An exposed beta strand poses a double chemical problem. Its backbone offers hydrogen bonds that demand precise alignment, while the side chains around it, here a mix of aromatic rings, aliphatic groups and serine hydroxyls, form an uneven surface to cover. The target presenting this site is a DUF35 domain-containing protein from Pseudomonadota, and the binder is a 66-residue miniprotein.

Target sequence: MHLTSPHITPESAPFWEAANRGQLLLRRCLDTGKAFFYPRDHSPFTGSAATDWIVASGNARLYSFSYSGRANEAYCIAYVTLDEGPTMLSAIQCDDPHRLRIGQRLKVTFASTPNGQKVPVFELSHSG

Starting binder: GIRLRMEIYIEDDEEDEEDEDGKIVEIRVYLDDGSRDPLAVSRANADPIEAALRLVLIMVKIILFN

The two are predicted to dock like this:
């Protein structure tokens, strides 16, 4: 799997620090109560700086996905919709992308990148 | 330069296991070099098609420039 290490800014640093601890953060607009992704200091809903961090559950559904049509098709990128509302671009850890279906339940896990920084990725969820 | 071609397929929901959402779009991108296998494939709900298109183009960039 070829995961790229992210470019980290002051606005996004807490998100990436939390990823290293196995936590998925979202930014929340305090004016609306709505979470959003990518994390910014100002709300995309109101423009206000009244925003804070919340810890996301890590549960999501598969919104859309793409994979290589050539050999070694274990790598898949996806938009996933988090239970908290935001849709985020990520990767799916699966051994066969042909098993993926729109709407499948996913859970977050964390994968290392070349510089040691972890990133959130998703895998199919088994609900017990 | 690199030449690409794109094929777009709309699947009816008669065989779709999670078919409460209607139709699925599949986009295949090929190198225009005689290859029979697509370079990248994406799938999404057909309405709107934007997610499938955005993802397949991202995947193409990853494959060609990584």
């Amino acid at each position: 799997m070829h995961l790229t290490s992210p470019h980290i800014t002051p606005e996004s640093a807490p998100f990436w620090e939390a990823a290293n601890r196995g936590q998925l953060l979202l930014r929340r607009c305090l004016d609306t109560g709505k979470a959003f992704f990518y994390p910014r200091d100002h709300s995309p809903f109101t423009g206000s700086a009244a925003t804070d961090w919340i810890v996301a559950s890590g549960n999501a559904r598969l919104y859309s996905f793409s994979y290589s049509g050539r050999a070694n098709e274990a790598y898949c990128i996806a938009y996933v919709t988090l239970d908290e509302g935001p849709t985020m671009l990520s990767a799916i850890q699966c051994d066969d992308p042909h098993r993926l279906r729109i709407g499948q339940r996913l859970k977050v896990t964390f994968a290392s990148t070349p510089n040691g920084q972890k990133v959130p990725v998703f895998e199919l969820s088994h609900s017990g | 330069g690199i030449r690409l071609r794109m094929e777009i397929y709309i699947e009816d929901d008669e065989e779709d296991e999670e078919d409460e959402d209607g139709k699925i779009v599949e986009i295949r991108v090929y190198l225009d070099d005689g290859s029979r296998d697509p370079l990248a494939v994406s799938r999404a709900n057909a309405d709107p098609i934007e997610a499938a298109l955005r993802l397949v183009l991202i995947m193409v960039k990853i494959i060609l420039f990584n």

All structures and binding outcomes here come from computation, and none has been measured.

At the start, the binder's third strand pairs with the target backbone from Phe65 to Gly69. The binder's helix lies across the adjoining sheet, with Leu55, Ile58 and Met59 around target Ile77. Each trial edits the working design, meaning the best binder so far. Edited residues always belong to the binder, and target residues are marked as such.

Q: What follows from Asp16 to Asn and Pro48 to His in loops, with Ser42 to Ala in the third strand?

A: The variant is far inferior by the score. Originally Ser42 rests against target Ser66, Pro48 grazes target Tyr63, and Asp16 has no lasting contact. The edited binder cannot be placed reliably, so there are no new contacts to explain the loss.

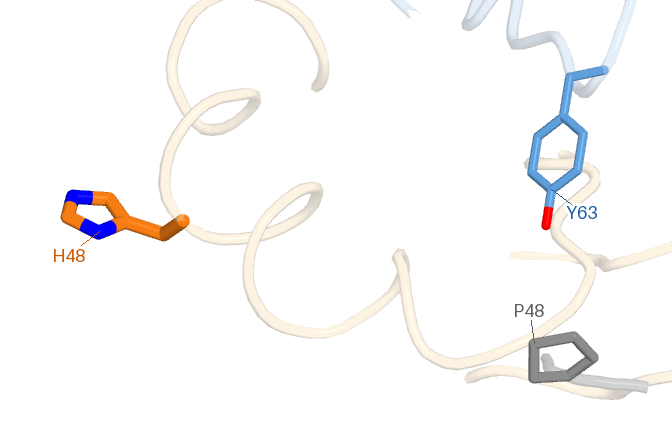
Pro48 to His near target Tyr63, overlaid on the earlier pose, with the old side chain gray, the new one orange and the target blue. These views use one predicted model apiece and draw its polar contacts as dashes; only those that persist from model to model count as bonds in the text.

Q: How does Ala40 to Gln in the third strand fare with Arg54 to Leu and Met59 to Thr in the helix?

A: It is inferior by the score. Gln40 gains a hydrogen bond to the backbone of target Ser68, and position 54 stays peripheral. Thr59 hydrogen-bonds to target Ser66 but gives up methionine's packing against target Ser66, Tyr67, Tyr75 and Ile77. The new polar contacts probably do not repay that loss.

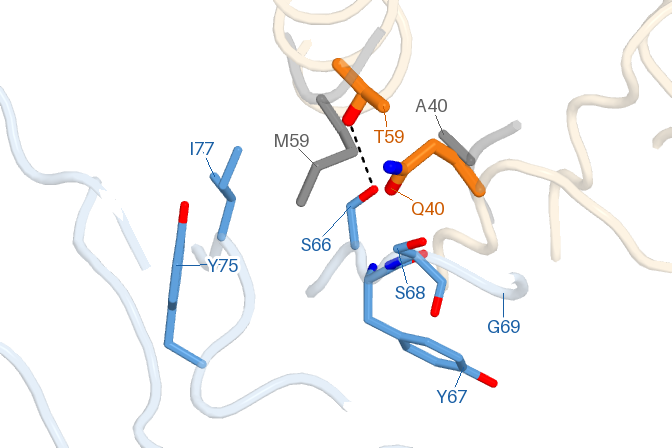
Met59 to Thr and Ala40 to Gln, with target Ser66, Tyr67, Ser68, Tyr75 and Ile77.

Q: What about Ser42 to Lys in the third strand, plus Ala51 to Leu and Val56 to Phe in the helix?

A: By the score, this is far inferior. Ser42 and Val56 sit near target Ser66 and Ala51 against target Tyr63, whereas the variant has no dependable bound position. All three side chains grow, so crowding is plausible.

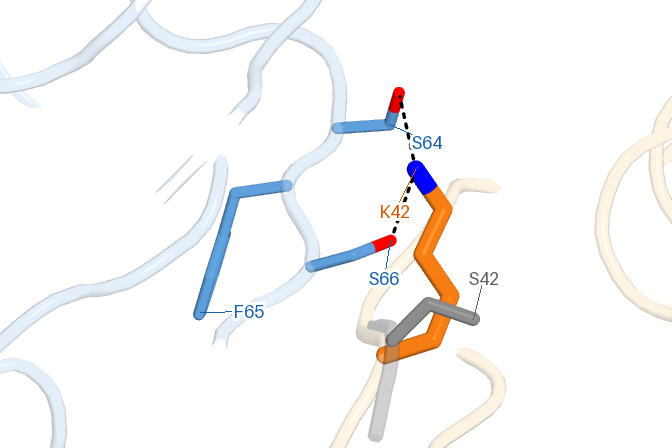
Ser42 to Lys beside target Ser64, Phe65 and Ser66.

Q: What comes of Asp33 to Asn in a loop, with Ala51 to Lys and Ile58 to Phe in the helix?

A: The result is inferior by the score. Lys51 only brushes target Tyr63, where alanine fits closely, and Phe58 meets target Leu89 instead of Ile77. Binder Leu55 also loses target Ala78, suggesting a less snugly seated helix.

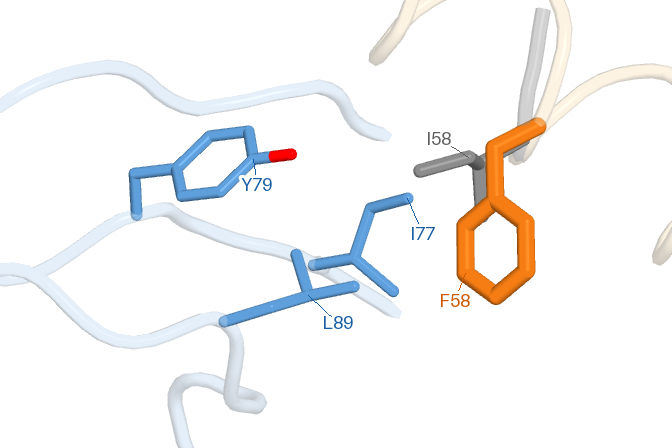
Ile58 to Phe among target Ile77, Tyr79 and Leu89.

Q: How do the loop edit Glu17 to Ala and the helix edits Leu55 to Tyr and Ile62 to Glu perform?

A: Together they are far inferior by the score. Tyr55 reaches target Tyr63 and keeps Ser64 and Tyr79, but loses leucine's hold on target Phe65, Ile77 and Ala78. A flat ring may fit this patch less well than a branched aliphatic chain. Positions 17 and 62 have little or no contact either way.

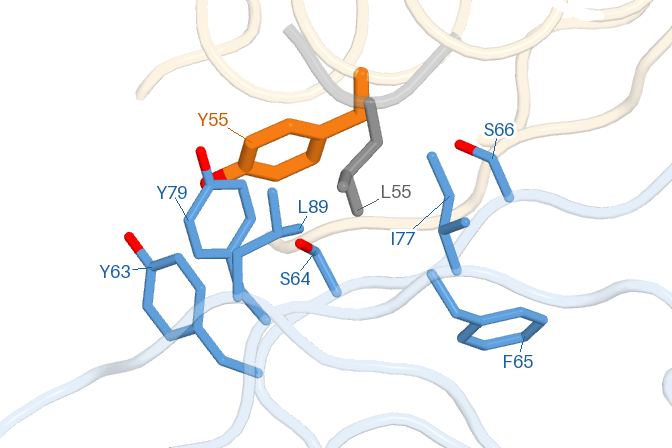
Leu55 to Tyr, with target Tyr63, Ser64, Phe65, Ile77 and Tyr79.

Q: What happens with Glu17 to Thr in a loop, Ser42 to Ala in the third strand and Ile62 to Arg in the helix?

A: This variant is superior by the score and becomes the working design, carrying all three edits forward. Their own contacts explain little: Ala42 still meets target Ser66, Arg62 skims target Tyr75 and Ile77, and Thr17 stays off the interface. Elsewhere, binder Asp33 gains a salt bridge with target Arg70, a charge pairing that may help, and the backbone bond to target Gly69 passes from binder Leu39 to Pro38.

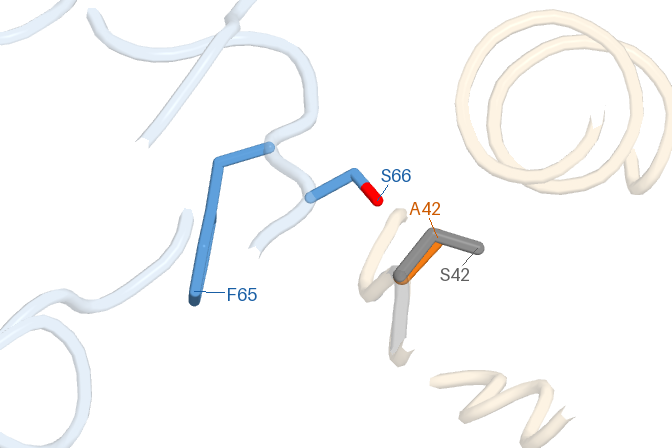
Ser42 to Ala beside target Phe65 and Ser66.

Q: What is the effect of Leu31 to Ile and Leu39 to Ser in the strands, with Met59 to Leu in the helix?

A: The design is far inferior by the score. Ser39 trades packing against target Arg70 for a hydrogen bond, while Ile31 remains marginal. Leu59 touches the same target residues as methionine, so the contacts give no clear cause. Lost nonpolar cover at 39 or a branched shape at 59 could matter.

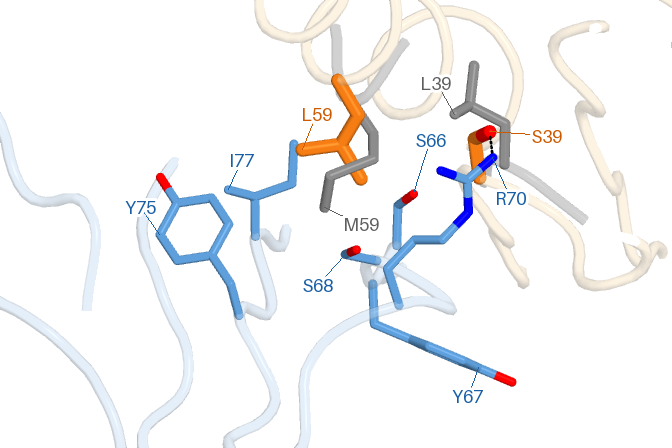
Met59 to Leu and Leu39 to Ser, with target Ser66, Tyr67, Arg70, Tyr75 and Ile77.

Q: Where do Val41 to Asn and Ala44 to Met in the third strand, with Leu55 to Glu in the helix, lead?

A: They give a design far inferior by the score, with no trustworthy placement. In the working design, Val41 lies against target Tyr67, Ala44 against target Ser64, and Leu55 over a largely nonpolar patch. Burying a carboxylate there is probably costly, though the other edits may contribute.

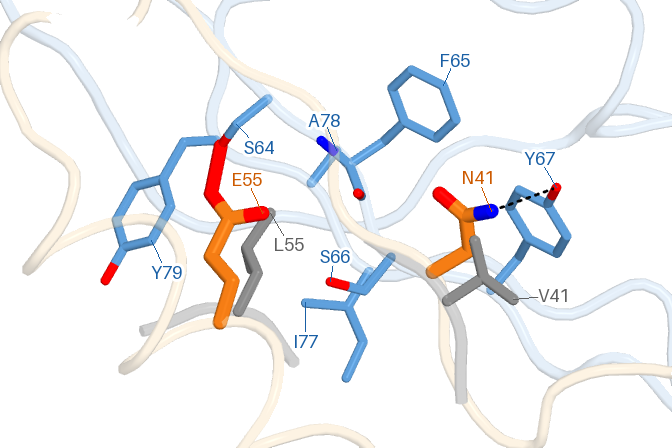
Leu55 to Glu and Val41 to Asn, with target Phe65, Tyr67, Ile77 and Tyr79.

Q: What do the loop edits Asp32 to Asn, Asp37 to Glu and Pro48 to His do?

A: By the score the variant is superior, and all three enter the working design. Where proline only grazes target Tyr63, His48 packs against it and forms a hydrogen bond, as a polar ring can. Glu37 loses aspartate's backbone bond to target Arg70, and Asn32 makes no lasting contact. Binder Leu39 takes back the bond to target Gly69, Arg43 adds a backbone bond to target Ser64, and Ala51 reaches target Tyr79. The gain may reflect this broader settling as much as any one edit.

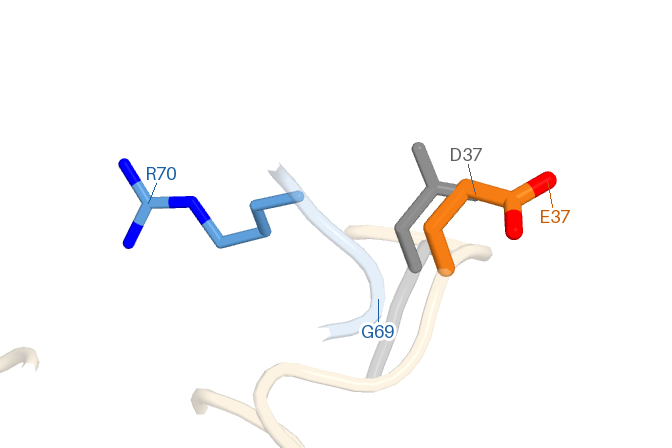
Asp37 to Glu near target Gly69 and Arg70.

Q: How does Ala40 to Ile in the third strand combine with Ala52 to Ile and Leu55 to Val in the helix?

A: The combination is far inferior by the score. Neither isoleucine adds substantial contact. Val55 picks up target Ser66 but loses Ser64 and Ala78, and binder Arg43 loses its bond to target Ser64. Valine may be too short to fill leucine's place.

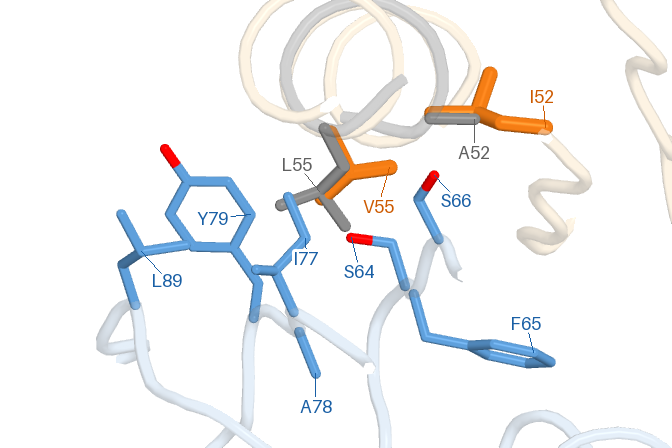
Leu55 to Val and Ala52 to Ile, with target Ser64, Phe65, Ile77, Ala78 and Tyr79.

Q: What results from Pro38 to Leu and Asn66 to Phe in loops, with Asn45 to Ser in the third strand?

A: The variant is about level by the score, so the working design stands. Leu38 settles against target Gly69, while Ser45 and Phe66 remain at or beyond the interface's edge. Binder Glu37 gains a salt bridge with target Arg70, but Ala44 leaves target Ser64, so gains and losses may cancel.

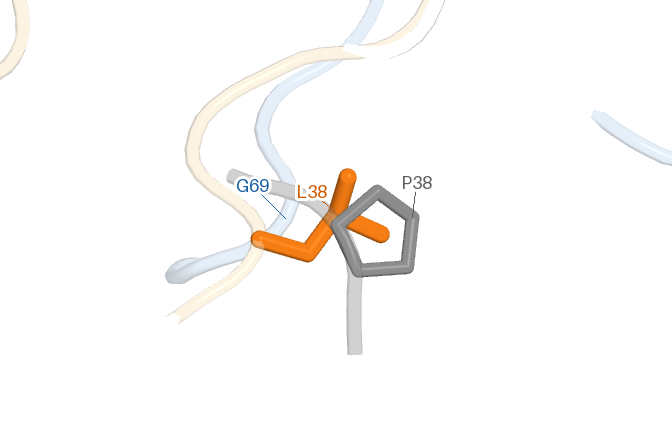
Pro38 to Leu beside target Gly69.

Q: And Val41 to Ile and Ala42 to Val in the third strand, with Ala51 to Pro in the helix?

A: That set proves far inferior by the score. All three keep their packing partners, but backbone bonds vanish between binder residue 41 and target Ser66, and between binder Arg43 and target Ser64. Extra bulk may disturb the strand pairing, and proline, lacking an amide hydrogen, may distort the helix.

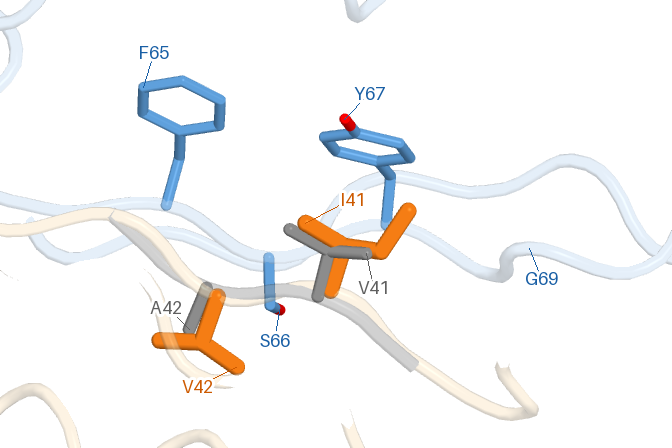
Val41 to Ile and Ala42 to Val along target Phe65, Ser66, Tyr67 and Gly69.

Q: How does the binder respond to Leu31 to Lys in the second strand, with Arg54 to Phe and Ile58 to Trp in the helix?

A: It is roughly unchanged by the score, and the edits are not kept. Phe54 now leans on target Tyr79, Trp58 covers target Tyr75 as well as Ile77, and Lys31 stays marginal. Binder Arg62 swaps a hydrogen bond to target Tyr75 for a salt bridge with target Glu73. There seems to be room for large rings here, without a net benefit.

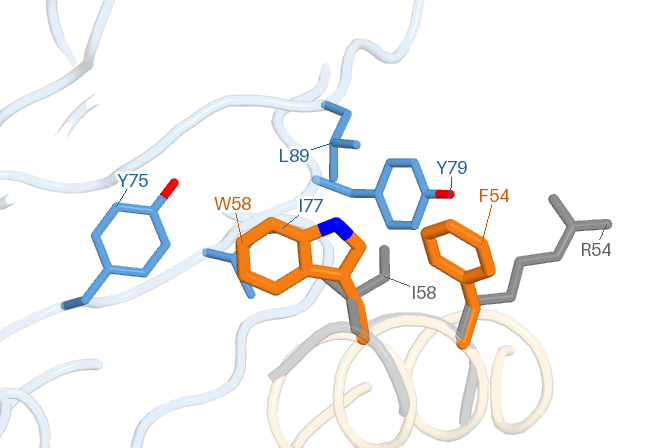
Ile58 to Trp and Arg54 to Phe, with target Tyr75, Ile77, Tyr79 and Leu89.

Q: What follows from Leu39 to Tyr and Asn45 to Met in the third strand, with Met59 to Gln in the helix?

A: By the score, the outcome is far inferior. The binder shifts and its strand changes register: Val41 pairs with target Gly69, Arg43 with target Tyr67, and Met45 with target Phe65. Gln59 forms hydrogen bonds but keeps only target Ile77 among methionine's packing partners. The new pairing apparently cannot replace the original fit.

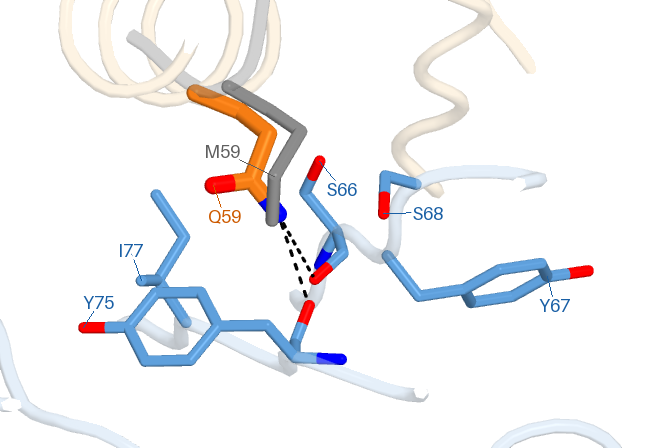
Met59 to Gln among target Ser66, Tyr67, Ser68, Tyr75 and Ile77.

Q: What about Leu31 to Tyr in the second strand, His48 to Tyr in a loop and Met59 to Asp in the helix?

A: This design is inferior by the score. Tyr48 still touches target Tyr63 but lacks histidine's hydrogen bond, and Tyr31 has no stable contact. Asp59 exchanges methionine's broad packing for a hydrogen bond to target Ser66. Both lost packing and the cost of stripping water from a charge may count against it.

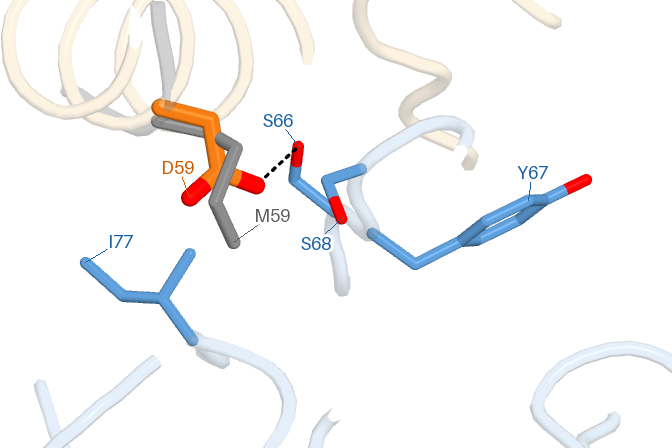
Met59 to Asp, with target Ser66, Tyr67, Ser68 and Ile77.

Q: How does Ala42 to Met in the third strand fare with Leu55 to Tyr and Ile63 to Trp in the helix?

A: It is far inferior by the score, and no credible bound arrangement emerges. Before editing, Ala42 meets target Ser66, Leu55 covers the sheet, and Ile63 meets target Ser68. Enlarging all three may overfill the interface.

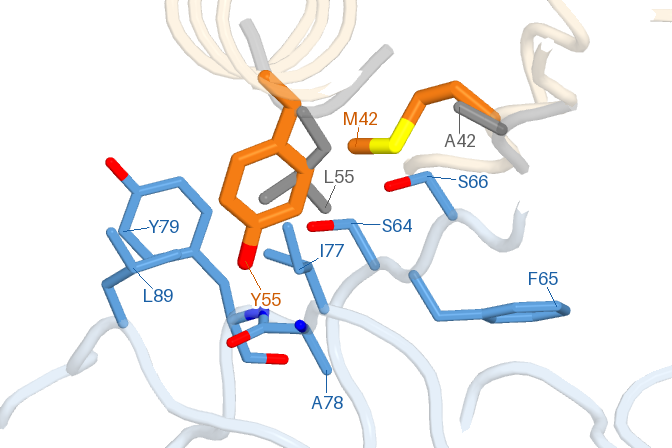
Leu55 to Tyr and Ala42 to Met, with target Phe65, Ser66, Ile77 and Tyr79.

Q: What comes of Leu39 to Tyr in the third strand, with Ala52 to Leu and Met59 to His in the helix?

A: The variant ranks far inferior by the score. Tyr39 retains its contacts with target Gly69 and Arg70, Leu52 makes none that last, and His59 both packs and hydrogen-bonds with target Ser66 and Tyr75. These local contacts hardly explain the drop. However, binder Arg43 loses its bond to target Ser64 and Ile63 leaves target Ser68, which suggests poorer seating overall.

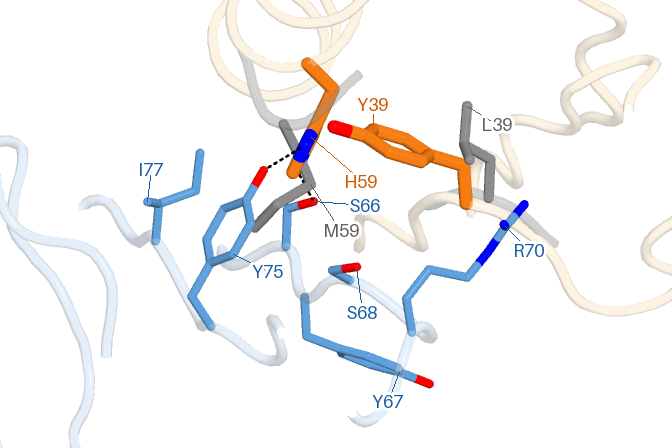
Met59 to His and Leu39 to Tyr, with target Ser66, Ser68, Arg70, Tyr75 and Ile77.

Q: What happens with Arg43 to Asn in the third strand, plus Val56 to Ile and Arg62 to Gln in the helix?

A: The two designs are about equal by the score, and the working design stays. Asn43 preserves the bonds to target Ser64 and Phe65, probably because they use the backbone. Ile56 still only skims target Ser66. Gln62 keeps packing against target Tyr75, though it loses the hydrogen bond there and the contact with target His2.

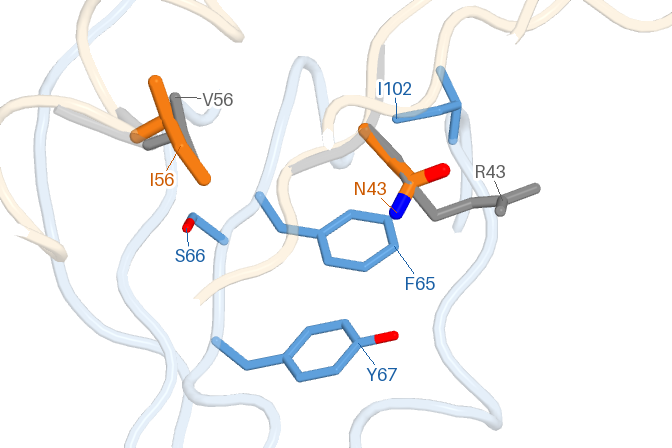
Arg43 to Asn and Val56 to Ile, with target Phe65, Ser66, Tyr67 and Ile102.

The best design overall comes from the ninth trial and carries Glu17 to Thr, Asp32 to Asn, Asp37 to Glu, Ser42 to Ala, Pro48 to His and Ile62 to Arg. It is far superior to the start by the score, and its interface is predicted with confidence.

Final binder: GIRLRMEIYIEDDEEDTEDEDGKIVEIRVYLNDGSREPLAVARANADHIEAALRLVLIMVKRILFN

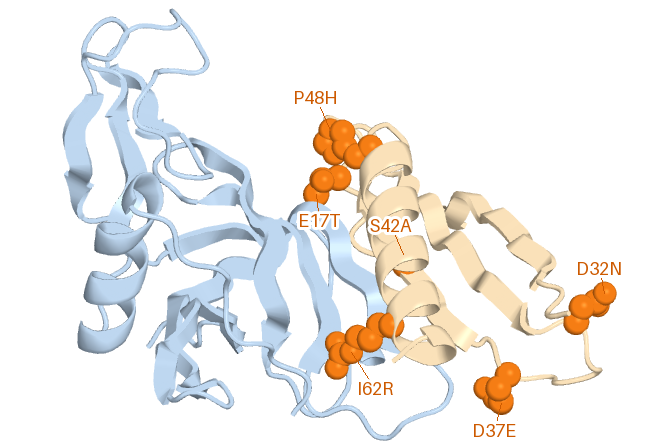
The whole final complex, with the target pale blue, the binder pale orange and side chains that differ from the start as orange spheres.

The predictions favor a binder whose strand pairs in register with target Ser64 to Gly69, through the backbone of binder residues 39, 41 and 43. The preferred strand has leucine at 39 against target Arg70, valine at 41 and a small side chain at 42, while 43 accepts arginine or asparagine. In the following loop, histidine at 48 offers target Tyr63 both a ring surface and a hydrogen bond.

On the helix, the predictions favor nonpolar side chains of particular shapes: a small alanine at 51, leucine at 55 over target Phe65, Ile77, Ala78 and Tyr79, and flexible methionine at 59 between target Tyr67 and Ile77. Every variant replacing Leu55 or Met59 is inferior, even when the substitute is also nonpolar. Binder positions 54, 58 and 62 allow more variety.

Because the edits come in groups, these preferences are inferences, and context matters: Ala42 and His48 appear in both a far inferior variant and the best design. Within that limit, the predictions argue against polar or charged groups at 55 and 59, extra bulk at 41, 42 and 51, and contacts gained at the expense of the strand's backbone pairing.